# Designing a minibinder against Clostridium PqqD

The target was coenzyme PQQ synthesis protein D (PqqD) from Clostridium, possibly a single domain of it. The site comprised a strand edge and the helices and loop beside it.

Target sequence: MNKSNDFKIKLNLNCEVIRNLEIDDADIDGEKVMMDIENGKYYALNEVGSKIWELTKDKIKINDIINVLLSEYEVGEEQCRESTMNFIERLYNDDLIKIA

Starting 70-residue minibinder: MRRRRLRRLRALYRSKSRDYRRETGREPDMIVFDLDNPDNVEAGPPGGLPPHLKRRIRRAFRRIVAEEAQ

Predicted starting complex, target first:
């Protein structure tokens, strides 16, 4: 079973993404837990990951996600870009977000 | 039942995030729990989970799943 590699492209800052609407979520103490019921998987996110998940409820460019995070959190630009891109790629590979 | 499972998974996430940060110096952005394959616990940044921490998380997760099946 290898579904994450079938037709995935390399993401970059100009890609527009949107959350997969079939994924349920719940907010517990300000942080998201997401459920992919079809595949039996649960995802627990930290605060920043939860913010990214919220931002992807509507179509948004990855670079704009990074800019929002830089404006709301005290983090270095390079660290933020690298961490956000890695996180989004993991969401994409698990079909939690889609390229819009 | 789904809310109870989510609350327990969140608590597990918080407990193990602290251990993860202590051992790696990083915060896990996401921990993945796979009900069909409880041994498939993944977390965080590149490089994955340290093996002993991965084993502890899997054990705790399997316990939650087994107790809810009763």
């Amino acid at each position: 079973m290898n579904k994450s590699n079938d037709f995935k492209i390399k993401l970059n800052l100009n890609c527009e993404v949107i959350r997969n609407l079939e994924i349920d979520d719940a907010d517990i103490d300000g942080e998201k837990v997401m459920m992919d019921i079809e595949n039996g998987k649960y995802y627990a996110l930290n605060e920043v990951g939860s913010k990214i998940w919220e931002l992807t409820k509507d179509k948004i460019k990855i670079n704009d996600i990074i800019n929002v995070l830089l404006s709301e959190y005290e983090v270095g630009e390079e660290q933020c870009r690298e961490s956000t891109m890695n996180f989004i790629e993991r969401l994409y590979n698990d079909d939690l977000i889609k390229i819009a | 039942m789904r809310r109870r499972r989510l609350r327990r998974l969140r608590a597990l996430y918080r407990s193990k995030s602290r251990d993860y940060r202590r051992e790696t110096g990083r915060e896990p952005d996401m921990i993945v729990f796979d009900l069909d394959n409880p041994d498939n616990v993944e977390a965080g940044p590149p490089g994955g989970l340290p093996p002993h921490l991965k084993r502890r998380i899997r054990r705790a997760f399997r316990r939650i799943v087994a107790e809810e099946a009763q």

All structures and binding outcomes were computational predictions from a model of each variant's interface, not experimental measurements. Each candidate was made from the incumbent, the best design so far, and compared with it. Substitutions always refer to the binder, and target residues are labelled as such.

## 1. R10->L/P28->L

R10 sat in the first helix and P28 in a loop, with no assignable contacts because the starting design could not be placed reliably. The model expected binding to rise sharply, and this candidate became the incumbent.

L10 packed against target I28, E31 and V33, while L28 only grazed target N46. Leucine plausibly suited that largely hydrophobic patch better than arginine, though the substitutions were not tested separately.

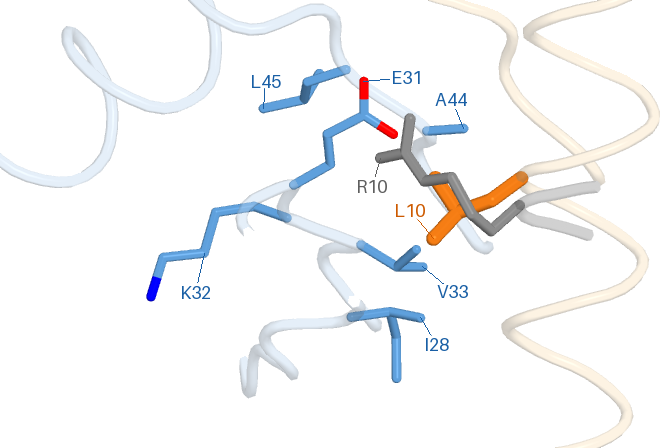
R10->L near target I28, E31 and V33, with the old side chain gray, the new one orange and target residues blue. These views use one predicted model apiece and draw its polar contacts as dashes; only those that persist from model to model count as bonds in the text.

## 2. M30->Y

M30, on the binder's first strand, lay against target L45 and R90. Tyrosine seemed to help predicted binding and was carried forward.

Y30 kept both contacts and reached target F87, suggesting that the ring covered more of this hydrophobic surface. Binder E27 also met target N46, although binder D29 lost target F87.

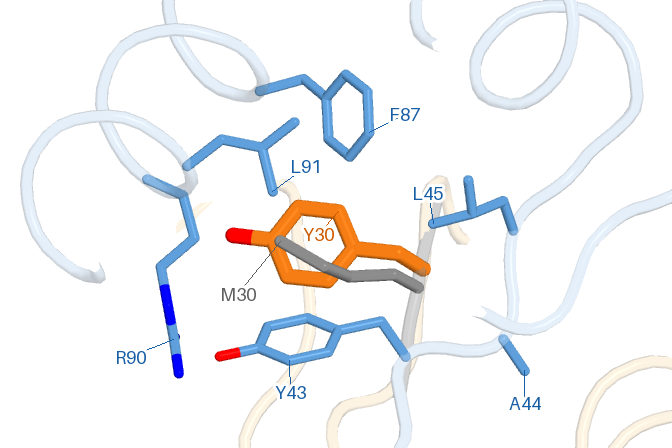
M30->Y beside target L45, F87 and R90.

## 3. R7->I

Helix residue R7 rested on target I28. Isoleucine left the modelled hold about as it was, so the incumbent stayed.

I7 hardly reached target I28, suggesting that this contact contributed little.

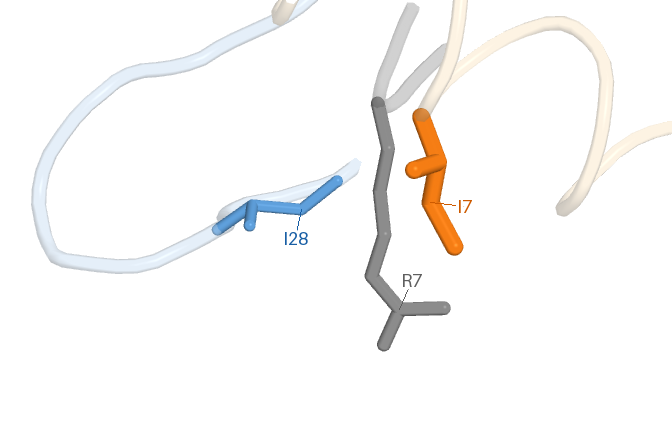
R7->I beside target I28.

## 4. L9->Q/Y13->Q/Y30->F/D34->P

In the helix, L9 touched target Y42, and Y13 target A44, L45 and N46. In the strand, Y30 met target L45, F87 and R90, and D34 target K41. There was reason to expect much weaker binding, and the candidate was dropped.

No reliable pose emerged. Proline may have distorted the strand, but the set isolated no cause.

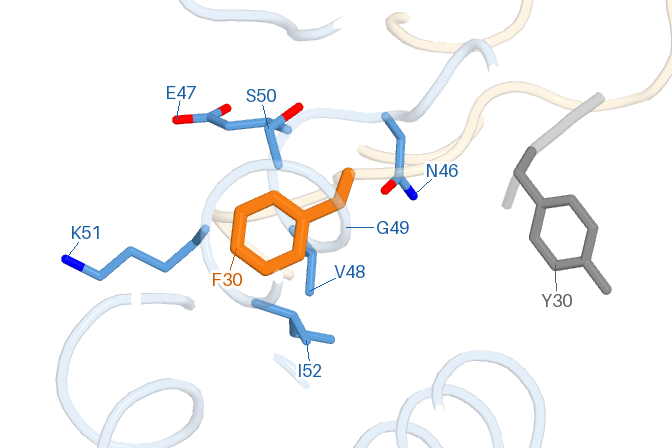
Y30->F laid onto the earlier pose, with target N46, V48 and I52.

## 5. R5->F/D36->R

Helix residue R5 packed against and hydrogen-bonded to target Y42, while loop residue D36 skimmed target N39 and G40. With both substitutions in place, predicted binding rose, giving a new incumbent.

F5 stayed against target Y42. R36 hydrogen-bonded to the backbone of target E38 and leaned on target N39. Aromatic packing, arginine's longer reach, or both could explain the gain.

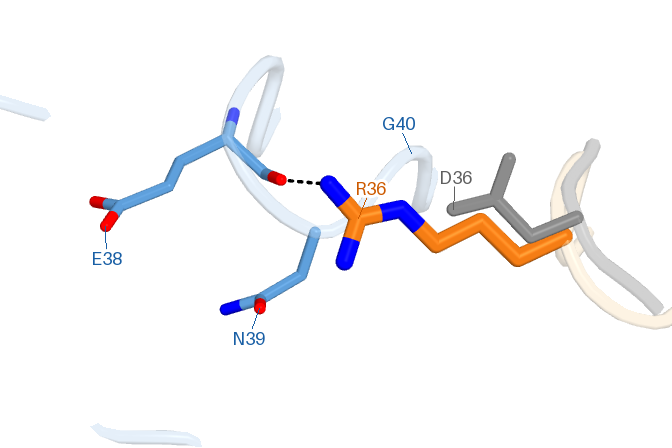
D36->R near target E38, N39 and G40.

## 6. Y13->V/R14->Y/I31->L/F33->D

Y13 covered target A44 through N46, and R14 formed a salt bridge with target E31. I31 and F33 paired backbone to backbone with target A44 and Y42, respectively. This candidate was predicted to be a far poorer binder and was discarded.

The model could not settle on a placement. Removing the salt bridge and putting aspartate, a poor strand former, into the paired strand were both plausible costs.

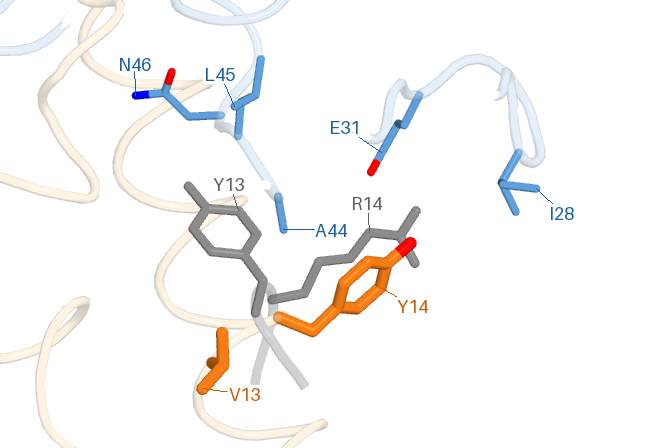
Y13->V/R14->Y laid onto the earlier pose, near target E31, A44 and N46.

## 7. Y13->Q/D29->F/Y30->M/G44->P

Y13 lay over target A44 through N46, and loop residue D29 shared a backbone hydrogen bond with target N46. Y30 packed against target L45, F87 and R90 and hydrogen-bonded to target N86, which binder G44 merely brushed. The model expected binding to rise, and all four were kept.

F29 retained the backbone bond and added packing against target V48, G49, I52, S83 and F87. M30 contacted target Y43, L45, F87, R90 and L91, while P44 settled on target N86, F87 and R90. Q13 hydrogen-bonded to the backbone of target A44.

Filling the hydrophobic space between the target's helices with phenylalanine was an attractive explanation, but was not isolated. Methionine had earlier ranked below tyrosine, so its return need not have helped.

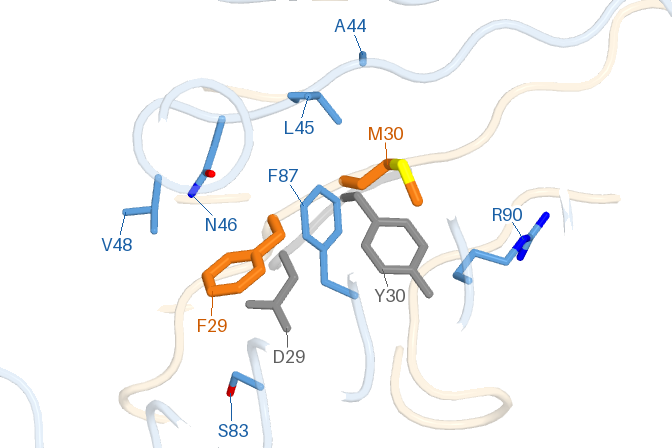
D29->F/Y30->M among target L45, V48, S83, F87 and R90.

## 8. R7->Y/Q13->V/E27->T/V32->D

R7 grazed target I28, Q13 bonded to target A44, E27 engaged target N46 and V48, and V32 rested on target Y43. The set seemed to hurt predicted binding badly and was not kept.

It yielded no dependable pose. Replacing a strand-favoring valine with a charge beside an aromatic ring may have contributed.

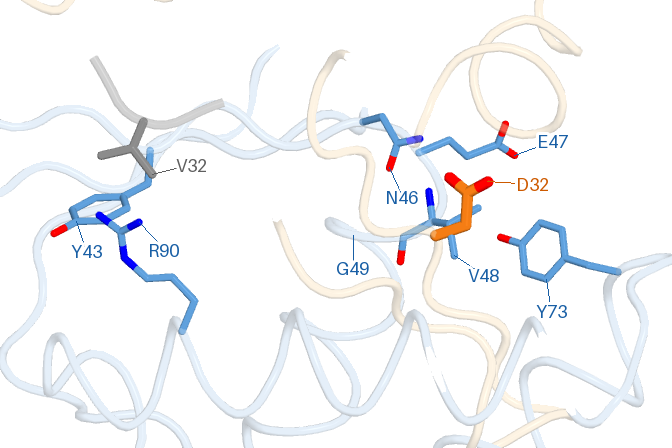
V32->D laid onto the earlier pose, with target Y43, N46 and R90.

## 9. L9->Y/F33->I/L35->F/E42->L

L9 touched target Y42, F33 target Y42 and A44, and L35 target G40 and Y42. Binder E42 formed a salt bridge with target R90. The substitutions left the computed hold much looser, so the incumbent stood.

Y9 spread over target V33 and Y42 through A44, and the backbone bonds at binder positions 33 and 35 survived. However, I33 no longer packed against target A44, and L42 lost the salt bridge. Such losses may have outweighed the added contacts.

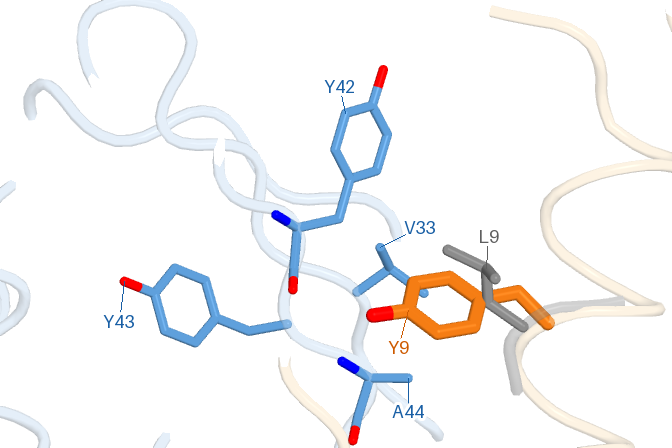
L9->Y near target V33, Y42, Y43 and A44.

## 10. Q13->L

Q13 packed along target A44 through N46 and hydrogen-bonded to the backbone of target A44. There was reason to expect neither stronger nor weaker binding, and glutamine stayed.

L13 covered the same residues without the hydrogen bond, suggesting that this bond was dispensable.

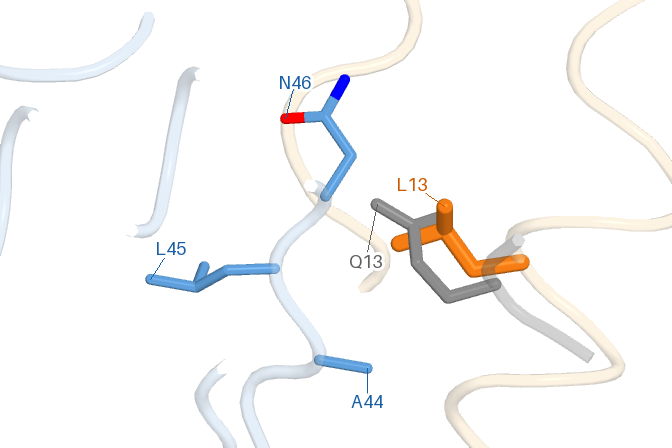
Q13->L beside target A44, L45 and N46.

## 11. Q13->H/G25->L/F29->T/M30->F

Q13 bonded to target A44, and the G25 backbone to target Q79. F29 and M30 covered the hydrophobic surface around target F87. With these substitutions, predicted binding fell steeply, and the incumbent remained.

The binder could not be placed with confidence. Losing the F29 ring or glycine's flexibility in the loop could have been responsible.

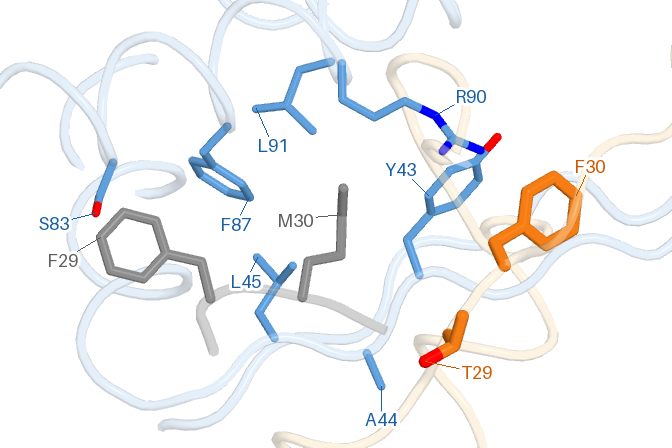
F29->T/M30->F laid onto the earlier pose, near target L45, F87 and L91.

## 12. L10->K

L10 nestled among target I28, E31, V33 and A44. Lysine was predicted to make a far poorer binder and was rejected.

Of those partners, K10 kept only target I28, and a new salt bridge from binder R14 to target D29 did not compensate. This lone substitution suggested that the patch needed a nonpolar side chain, despite the acidic residues around it.

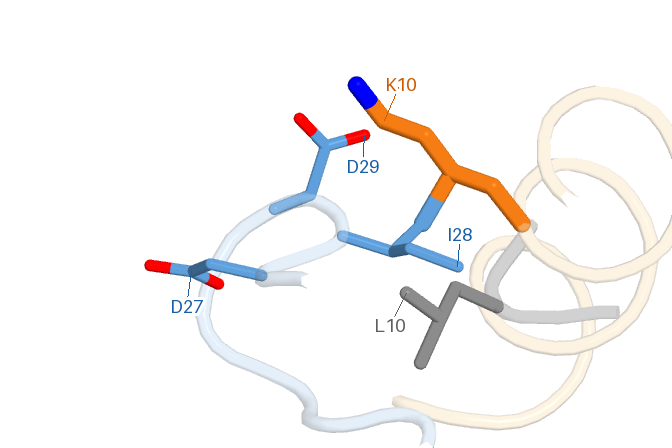
L10->K near target D27, I28 and D29, with the old binder laid onto the new pose.

## 13. R26->S/V32->D

Loop residue R26 touched target Q79 and formed a salt bridge with target E82, while V32 lay on target Y43. The model expected binding to fall sharply, and neither substitution was retained.

The pose shifted. D32 gained salt bridges with target K41 and R90, but S26 lost the one to target E82, and L10 slipped off target E31 and A44. The new charge pairs apparently could not repay those losses.

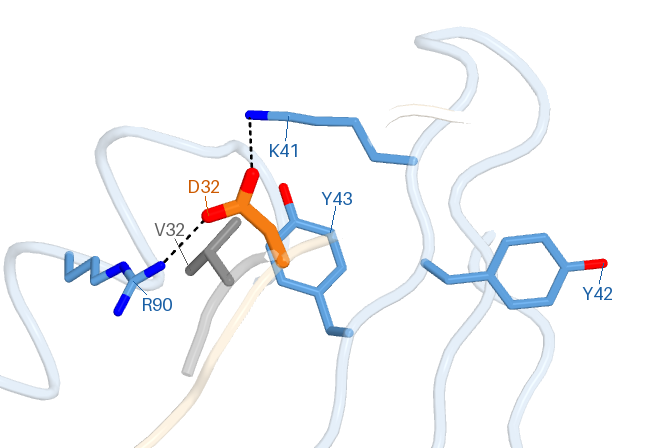
V32->D near target K41, Y43 and R90.

## 14. L9->E/M30->L/V32->N/R36->N

L9 touched target Y42, M30 the patch around target L45, V32 target Y43, and R36 target E38 and N39. The combination seemed very harmful to predicted binding and was set aside.

With no trustworthy pose, contacts could not explain the result. Polar replacements facing the two target tyrosines were possible liabilities.

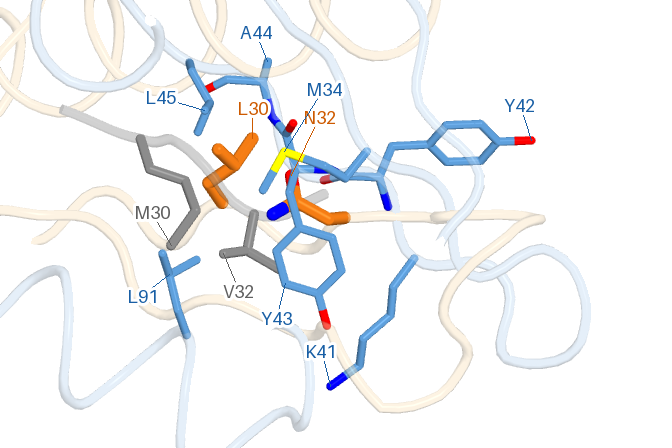
M30->L/V32->N laid onto the earlier pose, near target K41, Y43 and L45.

## 15. L28->G/I31->E

Both residues hydrogen-bonded through their backbones, L28 to target N46 and I31 to target A44. The pair left the modelled hold far looser, and the incumbent was unchanged.

Placement became uncertain. The original side chains may have supported the binder's own fold, keeping its backbone positioned for pairing.

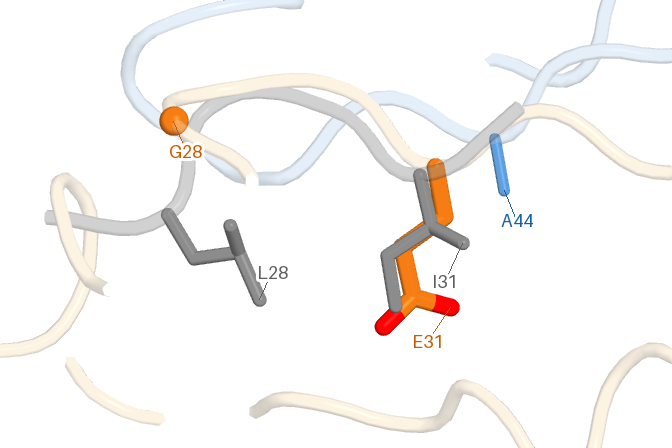
L28->G/I31->E with target A44.

## 16. L10->H

L10 again started against target I28, E31, V33 and A44. There was reason to expect much weaker binding with histidine, so leucine stayed.

H10 hydrogen-bonded to target E31 but lost target V33 and A44. The pose shifted, and binder F5 and L6 also lost packing. As with lysine, a more polar side chain apparently fitted this patch poorly.

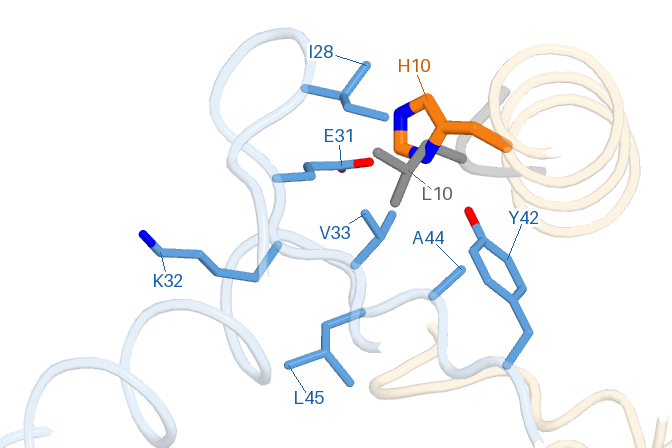
L10->H near target I28, E31, V33 and A44.

## The best design and what the target favored

Candidate 7 was best overall, with a confident modelled interface and far better predicted binding than the start. It carried R5->F/R10->L/Y13->Q/P28->L/D29->F/D36->R/G44->P, with position 30 back at methionine.

Final sequence: MRRRFLRRLLALQRSKSRDYRRETGRELFMIVFDLRNPDNVEAPPPGGLPPHLKRRIRRAFRRIVAEEAQ

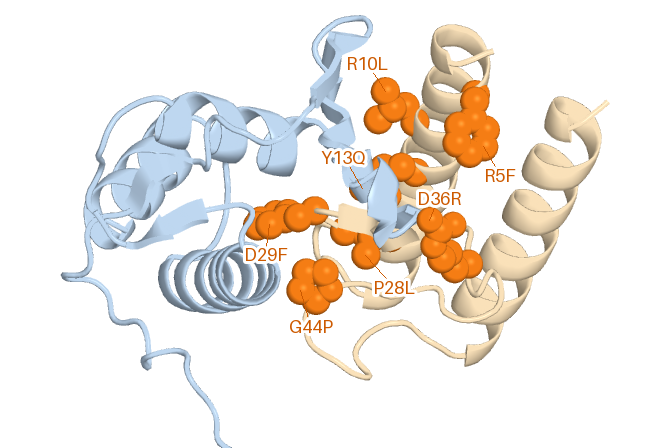
The final complex, with the target pale blue, the binder pale orange and side chains that differ from the start as orange spheres.

The predictions favored a strand paired along the target's edge, with the backbones of binder positions 29, 31, 33 and 35 bonded to target N46, A44, Y42 and G40, respectively. Hydrophobic packing flanked it. Leucine at binder position 10 had the clearest support, while F5, L6 and L9 gathered around target Y42. Near target F87, the best design used an aromatic at 29, methionine at 30 (where tyrosine also served earlier) and proline at 44.

Binder R14, R26 and E42 supplied salt bridges to target E31, E82 and R90, though none was tested alone. Position 7 tolerated isoleucine, and position 13 leucine.

The predictions disfavored charged or polar residues at binder position 10. On evidence from combined substitutions only, they also disfavored proline in the strand and polar replacements at 31 through 33. New hydrogen bonds or salt bridges did not rescue candidates that lost packing at position 10.